User: A glycine, with no side chain to cover its backbone, sits in a loop at this site on a BrnT family toxin from Xanthobacter. How does an antibody Fv approach it?

Target: MGETDDLEWDDGKDAANRVKHGLPLSIAGRLFDGRPRLDRQSIKPPQTELRFETFAAIGEDVLLYIWTWRRGKRRAISLRMAKRSERRAYQEAIGGS

Starting Fv: VH: QVQLQESGPGLVKPSETLSLTCTVSGFSDDHNIIHWVRQAPGKGLEWLGVILDNGVTQYNTPFTSRLTISVDTSKNQFSLKLSSVTAADTAVYYCARDEIGALKHWGQGTLVTVSS VL: EIVLTQSPDFQSVTPKEKVTITCRASQSVDEDLHWYQQKPDQSPKLLIKHADLLLSGIPSRFSGSGSGTDFTLTINSLEAEDAATYYCQQSYSTPWTFGQGTKLEIK

Co-folded model of the target and the binder:
């Protein structure tokens, strides 16, 4: 189990995310450092827990962070590159088109 | 400046173990995800496997019994060992750094010839 | 394993013409498809990541498109320096796989 003051993650999920997406879950905290972001509730069914989606750019790359609340912290589930349609939604939300 | 550099012997005898090292430098973060890729002369690219800097690995299926990828984090060195080599293992071997699924940074490659 | 099939295998092209190279995946790889250029005796060079994102420093005559199973690399107004072998690569699932390559020659 990895963690910071505001973020936690499962070490197995971190390893899987690094293999699958080329990103460590530990950097997900940077999406909440005051940079422009889009937050929304995940609508993907079925799920036994509420999940949230946060989009933000690190450099030129728009990333999608999926997380849930656990014991007052954001628990990281996955971090990946945003797809083309998701990037468009992010850009419209932060600056209007 | 970001660099990956492969090193190791260029000639290996059949049935012996091929051993290579990839030294990684110039990255400001410490989340190295290193892939090994090889290319037989005149052929295409073949993915061998991946290692995370915490030692977690995945290998391409044909190599699971012969391939070992390891890391020495104190030296930022990633090693590849391929046992029981044959002439079919003659190739240029590359290490490359994974950035969000894409191999953005590659070493120069090192030719390993398997010959008596 | 996800097989990537490129077309054509080889093409001889006149400078300034448009070149299209396709990559077809045996199953969906979403947008996790990347394009590399390799010149003789050189390492592969990443041109386009995630189907359509051009890397900094790559000429704008290169572009990519597609998602799912069908992807295209386009070179507008080909230049002599573009003579090389081009590979697609998927990162959707391990084992990672490459297409067989497309060799471009300049007339």
């Amino acid at each position: 189990m990895g963690e910071t003051d505001d973020l936690e993650w499962d070490d197995g999920k971190d390893a899987a995310n690094r293999v699958k997406h080329g990103l460590p879950l530990s950097i997900a905290g940077r999406l909440f450092d005051g940079r422009p972001r889009l937050d929304r509730q995940s609508i993907k069914p079925p799920q036994t827990e509420l999940r949230f989606e946060t989009f933000a750019a690190i450099g030129e790359d728009v990333l999608l962070y999926i997380w849930t609340w656990r014991r007052g912290k954001r628990r990281a589930i996955s971090l990946r590159m945003a797809k083309r349609s998701e990037r468009r939604a992010y850009q419209e939300a932060i600056g209007g088109s | 400046q970001v660099q990956l550099q492969e090193s190791g012997p260029g000639l290996v005898k059949p049935s012996e173990t091929l051993s290579l090292t990839c030294t990684v430098s110039g990255f400001s973060d410490d989340h190295n995800i290193i892939h090994w890729v090889r290319q037989a002369p005149g052929k295409g690219l073949e993915w061998l496997g991946v290692i995370l800097d915490n030692g977690v690995t995945q290998y391409n299926t044909p190599f699971t019994s012969r391939l070992t990828i390891s890391v020495d984090t104190s030296k930022n060195q990633f090693s590849l060992k391929l046992s029981s080599v044959t002439a079919a293992d003659t190739a240029v071997y590359y290490c490359a750094r994974d950035e969000i699924g894409a191999l953005k940074h590659w070493g120069q490659g090192t030719l390993v010839t398997v010959s008596s | 394993e996800i097989v990537l099939t490129q077309s054509p295998d080889f093409q001889s092209v006149t400078p300034k013409e448009k070149v299209t190279i396709t990559c077809r995946a045996s199953q969906s790889v979403d947008e996790d498809l990347h394009w590399y250029q390799q010149k003789p005796d050189q390492s592969p060079k990443l041109l386009i990541k995630h189907a359509d994102l051009l890397l900094s420093g790559i000429p704008s005559r290169f572009s990519g498109s597609g998602s799912g199973t069908d992807f295209t690399l386009t070179i507008n107004s080909l230049e002599a320096e573009d003579a090389a072998t081009y590979y697609c690569q998927q990162s959707y699932s391990t084992p990672w796989t490459f297409g067989q390559g497309t060799k471009l020659e300049i007339k």

Expert: Heavy I100 makes a backbone hydrogen bond with that glycine, G22, while light-chain carboxylates meet target K83, R84 and R87. All structures and outcomes here are computed, not measured. Numbering is sequential along each chain, and residues not marked heavy or light are the target's.

User: Heavy I33 rests against R18 and G22, heavy E99 grazes G22, and light K49 pairs with D61. Verdict on heavy I33T/heavy E99D/light K49R?

Expert: Predicted neutral, so the start remains the baseline. The threonine hydrogen-bonds to R18 and the arginine keeps the salt bridge, though some packing on M81 disappears.

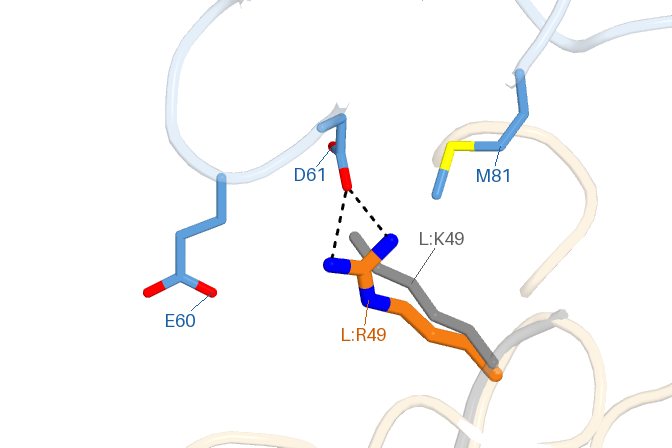
Light K49R near E60, D61 and M81, with the old side chain gray, the new orange and target residues blue. These views use one predicted model apiece and draw its polar contacts as dashes; the text goes by what most predictions agree on, which may be fewer bonds.

User: Heavy D30 has no lasting target contact. Does heavy D30N strengthen binding?

Expert: No, predicted binding stays about the same. The asparagine finds no partner either.

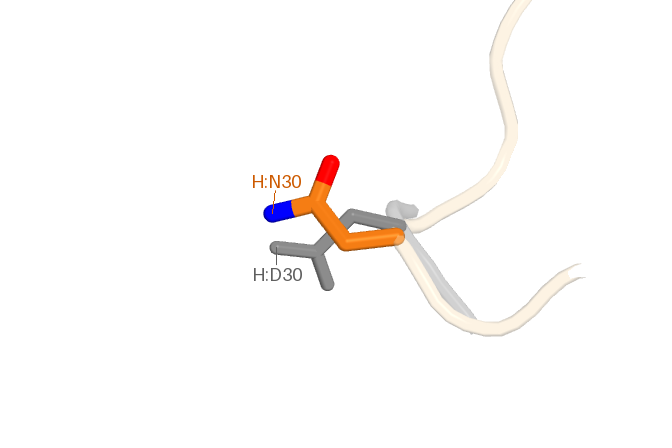
Heavy D30N, with no target residue close enough to draw.

User: Heavy L52 touches A15, R18 and V19, heavy V56 grazes A15, and heavy I100 lies against L23, D61 and M81. Would heavy L52V/V56I/I100M hold more firmly?

Expert: No, far less firmly in the prediction. No reliable pose emerges, so contacts cannot explain it.

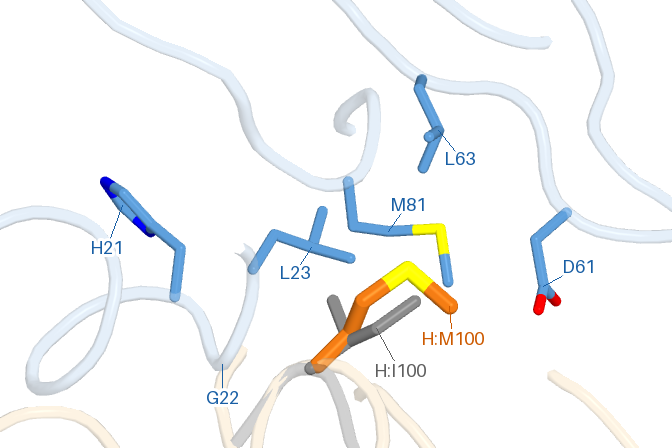
Heavy I100M near G22, L23, D61 and M81.

User: Heavy H31, in CDR-H1, leans on P24. Gain, loss or no real change with heavy H31W?

Expert: A predicted gain, and this becomes the baseline. Tryptophan meets the same proline, and its broader ring plausibly covers it better.

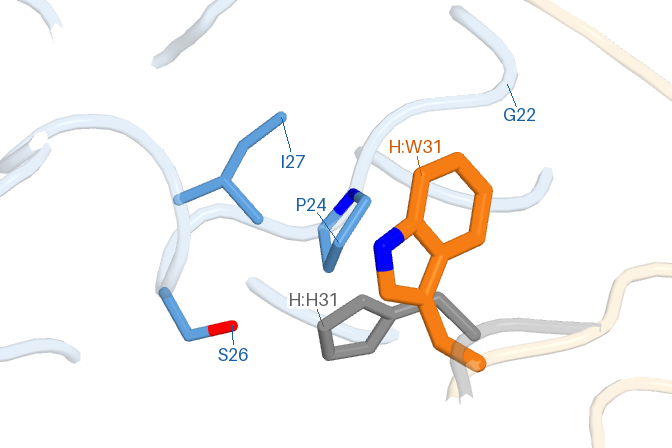
Heavy H31W near P24 and I27.

User: Heavy N32 lacks a steady contact, heavy L52 covers A15, R18 and V19, and heavy G101 skims H21 and G22. Is heavy N32L/L52I/G101L favourable?

Expert: It looks neutral in the model. Heavy L101 meets K20, H21 and G22, and heavy W31 reaches I27. Perhaps offsetting this, heavy I52 misses V19 and light Y92 loses its backbone hydrogen bond to K20.

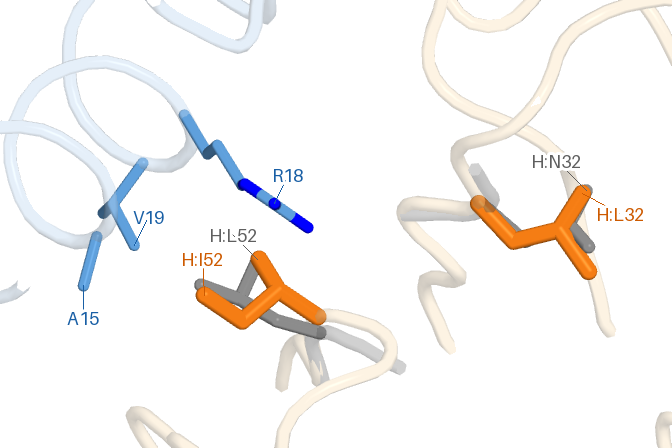
Heavy L52I and heavy N32L, with A15, R18 and V19.

User: Heavy Q58 grazes V19, heavy I100 bonds to G22, and light D30 pairs with K83. What does heavy Q58E/heavy I100M/light D30S do to the interaction?

Expert: It loosens the predicted interaction. Methionine keeps the isoleucine's contacts, but the K83 salt bridge goes, as do the light Y92 bond and a bridge from light E31 to R87. No single change can be blamed from this variant.

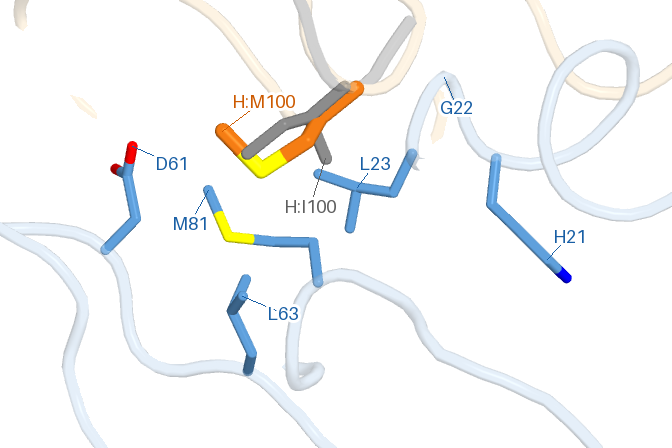
Heavy I100M beside G22, L23, D61 and M81.

User: Verdict on heavy I100M alone, replacing the CDR-H3 isoleucine against L23, D61 and M81?

Expert: Strongly detrimental, as predicted. The G22 bond survives, but this residue's M81 contact and the light Y92 bond do not. The longer side chain may fit poorly here.

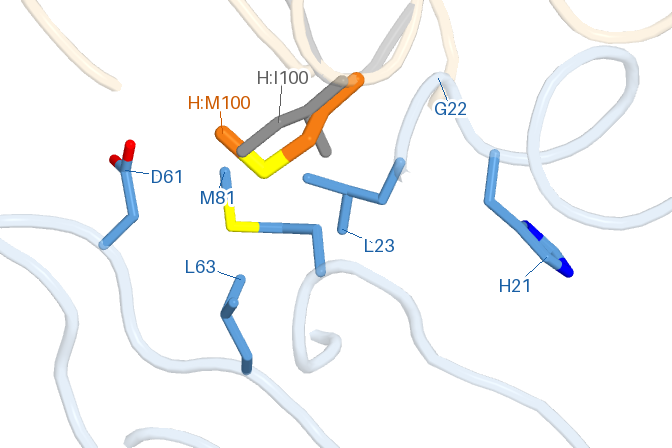
Heavy I100M with H21, G22, L23 and M81.

User: Does heavy I100A, at that same spot, strengthen binding?

Expert: No, computed binding is about level, so isoleucine stays. Alanine keeps the G22 bond and touches L23 and M81, though light L53 leaves M81. The backbone seems to matter more than bulk.

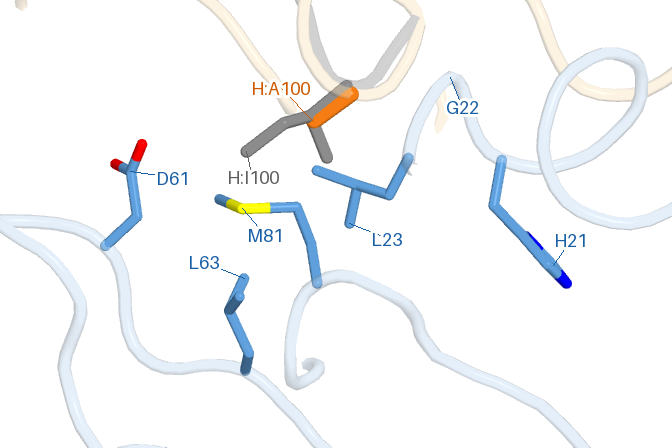
Heavy I100A near G22, L23 and M81.

User: Heavy W31 covers P24, heavy I100 adjoins D61, and light E31 engages K83, R84 and R87. Would heavy W31F/heavy I100E/light E31D hold more firmly?

Expert: No, the expected hold is far weaker, with no dependable pose. Glutamate might repel D61, but that change is not isolated.

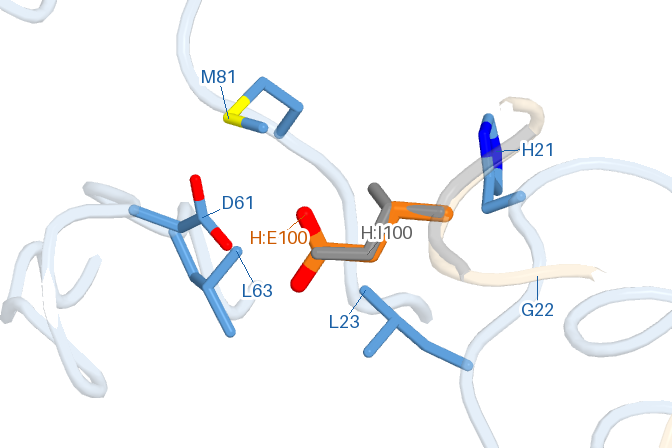
Heavy I100E, laid onto the earlier design's pose, near L23, D61 and M81.

User: Say we introduce only heavy G101L, where glycine skims H21 and G22. Gain or loss?

Expert: A predicted loss. Leucine again meets K20, H21 and G22, and light Y92 again loses its K20 bond. It may crowd the loop, a cost its earlier companion changes perhaps masked.

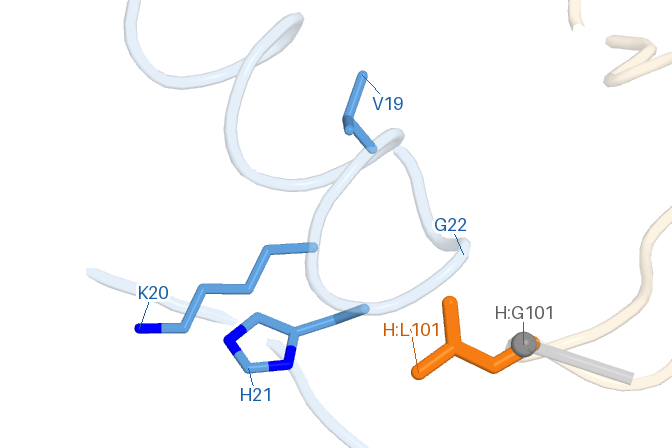
Heavy G101L near K20, H21 and G22.

User: Light T94, in CDR-L3, brushes V19. Is light T94I favourable or unfavourable?

Expert: Neither, by prediction. Isoleucine settles against V19, apparently adding too little to matter.

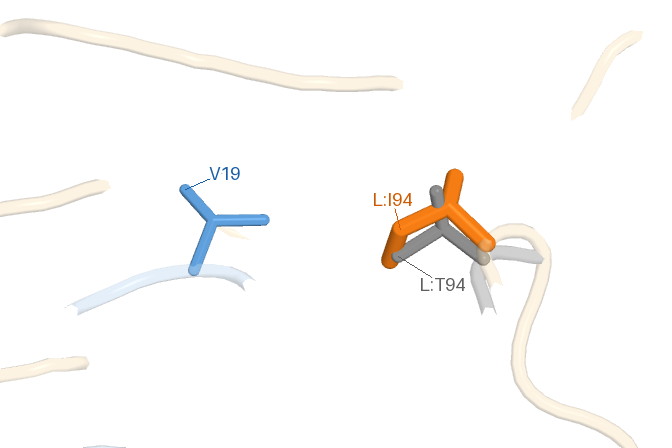
Light T94I beside V19.

User: Heavy L52 touches A15, R18 and V19, heavy E99 grazes G22, and heavy I100 meets L23, D61 and M81. What does heavy L52I/E99I/I100A do?

Expert: It tightens the modelled interaction and becomes the baseline. Heavy Q58 takes over V19 from heavy I52, heavy A100 keeps the G22 bond, and heavy I99 still only grazes G22. Light E31, light L53 and light Y92 lose R87, M81 and K20 respectively, so the contacts don't readily explain the gain.

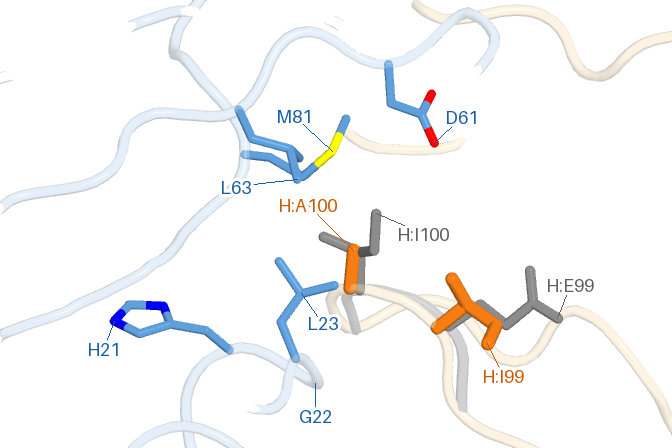
Heavy I100A and heavy E99I, with G22, L23, D61 and M81.

User: Heavy D98 just reaches R18 and G22, while heavy N32 and light Y92 have no steady partner. Verdict on heavy N32L/heavy D98F/light Y92E?

Expert: Predicted beneficial, and all three join the baseline. Heavy F98 lies across K20, H21 and G22, and heavy G101 gains a backbone hydrogen bond with H21. The other two changes make no lasting contact, so the ring may be seating the loop, though it is never tried alone.

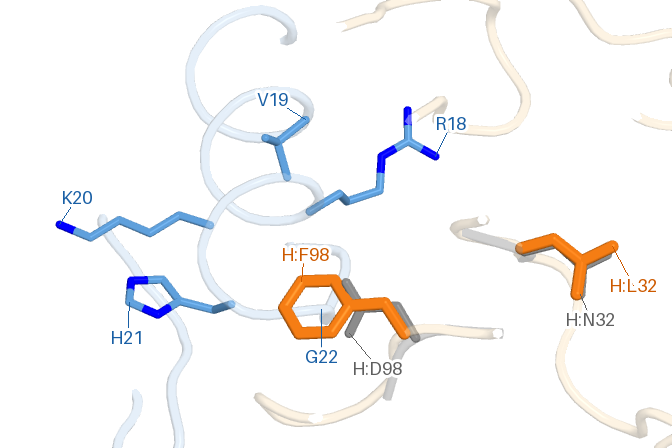
Heavy D98F and heavy N32L, with K20, H21 and G22.

User: Light D52, in CDR-L2, forms salt bridges with R84 and R87. Does light D52E strengthen binding?

Expert: No, predicted binding hardly moves. Glutamate keeps both bridges, probably because the flexible arginines accommodate either length.

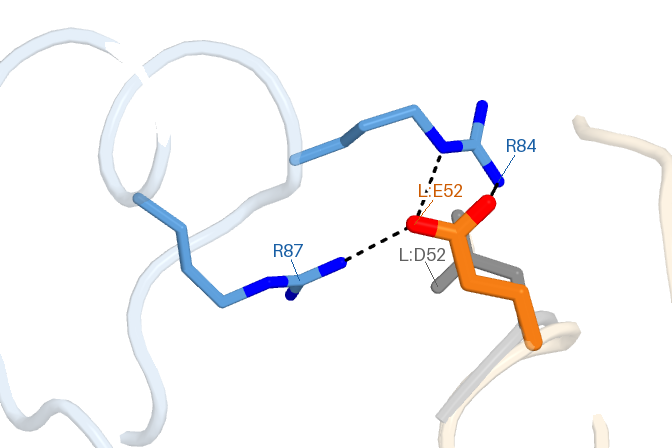
Light D52E beside R84 and R87.

User: Heavy D53 pairs with R18, light A51 brushes R84, and light D52 bridges R84 and R87. Would heavy D53E/light A51E/light D52I hold more firmly?

Expert: No, about as firmly in the model. The R18 bridge fades and light E31 loses its bridge to R84. However, light E51 now pairs with R84 and light I52 rests against it, which may compensate.

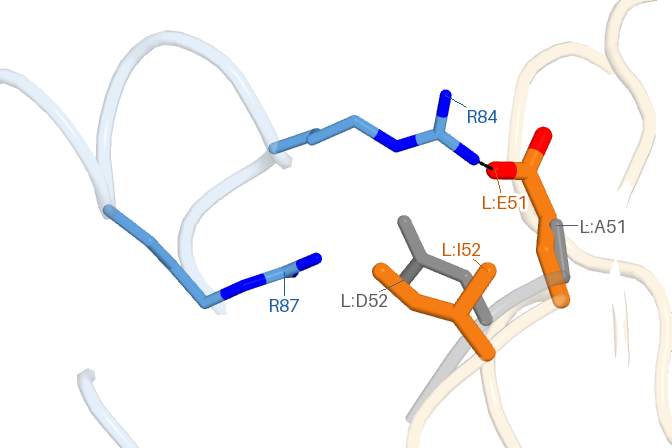
Light D52I and light A51E, with R84 and R87.

User: Heavy I52 touches A15 and R18, heavy D53 pairs with R18, and heavy G101 bonds to H21. Gain or loss with heavy I52R/D53E/G101S?

Expert: A large predicted loss. The salt bridge and backbone bond persist, but heavy R52 puts positive charge beside R18, and heavy A100 leaves M81. Repulsion is a plausible cause, though not isolated.

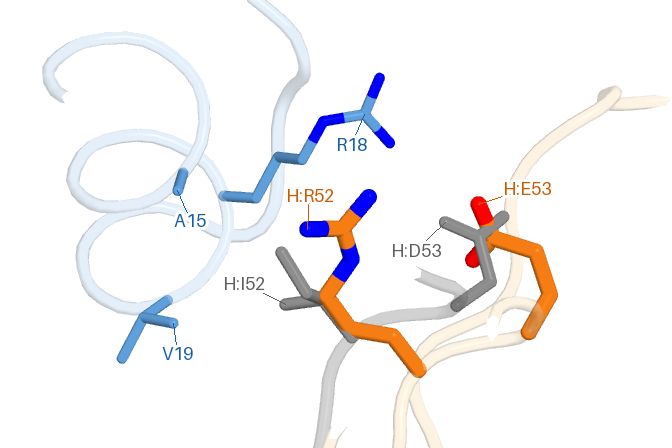
Heavy I52R and heavy D53E, with A15, R18 and V19.

User: Which design comes out best overall?

Expert: The one carrying heavy H31W/N32L/L52I/D98F/E99I/I100A and light Y92E. It is predicted to be far better than the start, with a confidently modelled interface.

Final Fv: VH: QVQLQESGPGLVKPSETLSLTCTVSGFSDDWLIIHWVRQAPGKGLEWLGVIIDNGVTQYNTPFTSRLTISVDTSKNQFSLKLSSVTAADTAVYYCARFIAGALKHWGQGTLVTVSS VL: EIVLTQSPDFQSVTPKEKVTITCRASQSVDEDLHWYQQKPDQSPKLLIKHADLLLSGIPSRFSGSGSGTDFTLTINSLEAEDAATYYCQQSESTPWTFGQGTKLEIK

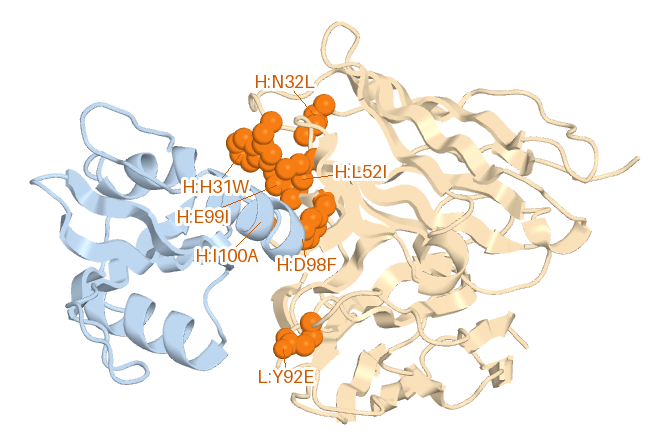
The final complex, target pale blue and binder pale orange, with side chains that differ from the start as orange spheres.

User: What does this target want from a binder?

Expert: The predictions favour backbone pairing with H21 and G22, through glycine at heavy 101 and alanine or isoleucine at heavy 100. Around that they favour nonpolar cover: tryptophan at heavy 31 on P24, an aliphatic residue at heavy 52 on A15 and R18, and, supported only in combination, phenylalanine at heavy 98.

The best design also keeps complementary charges, with acids at light 30, 31 and 52 facing K83, R84 and R87, heavy D53 facing R18, and light K49 facing D61. These pairings tolerate some rearrangement.

The predictions argue against methionine at heavy 100 and leucine at heavy 101. Less certainly, they also disfavour like charges, namely an acid at heavy 100 near D61 or arginine at heavy 52 near R18.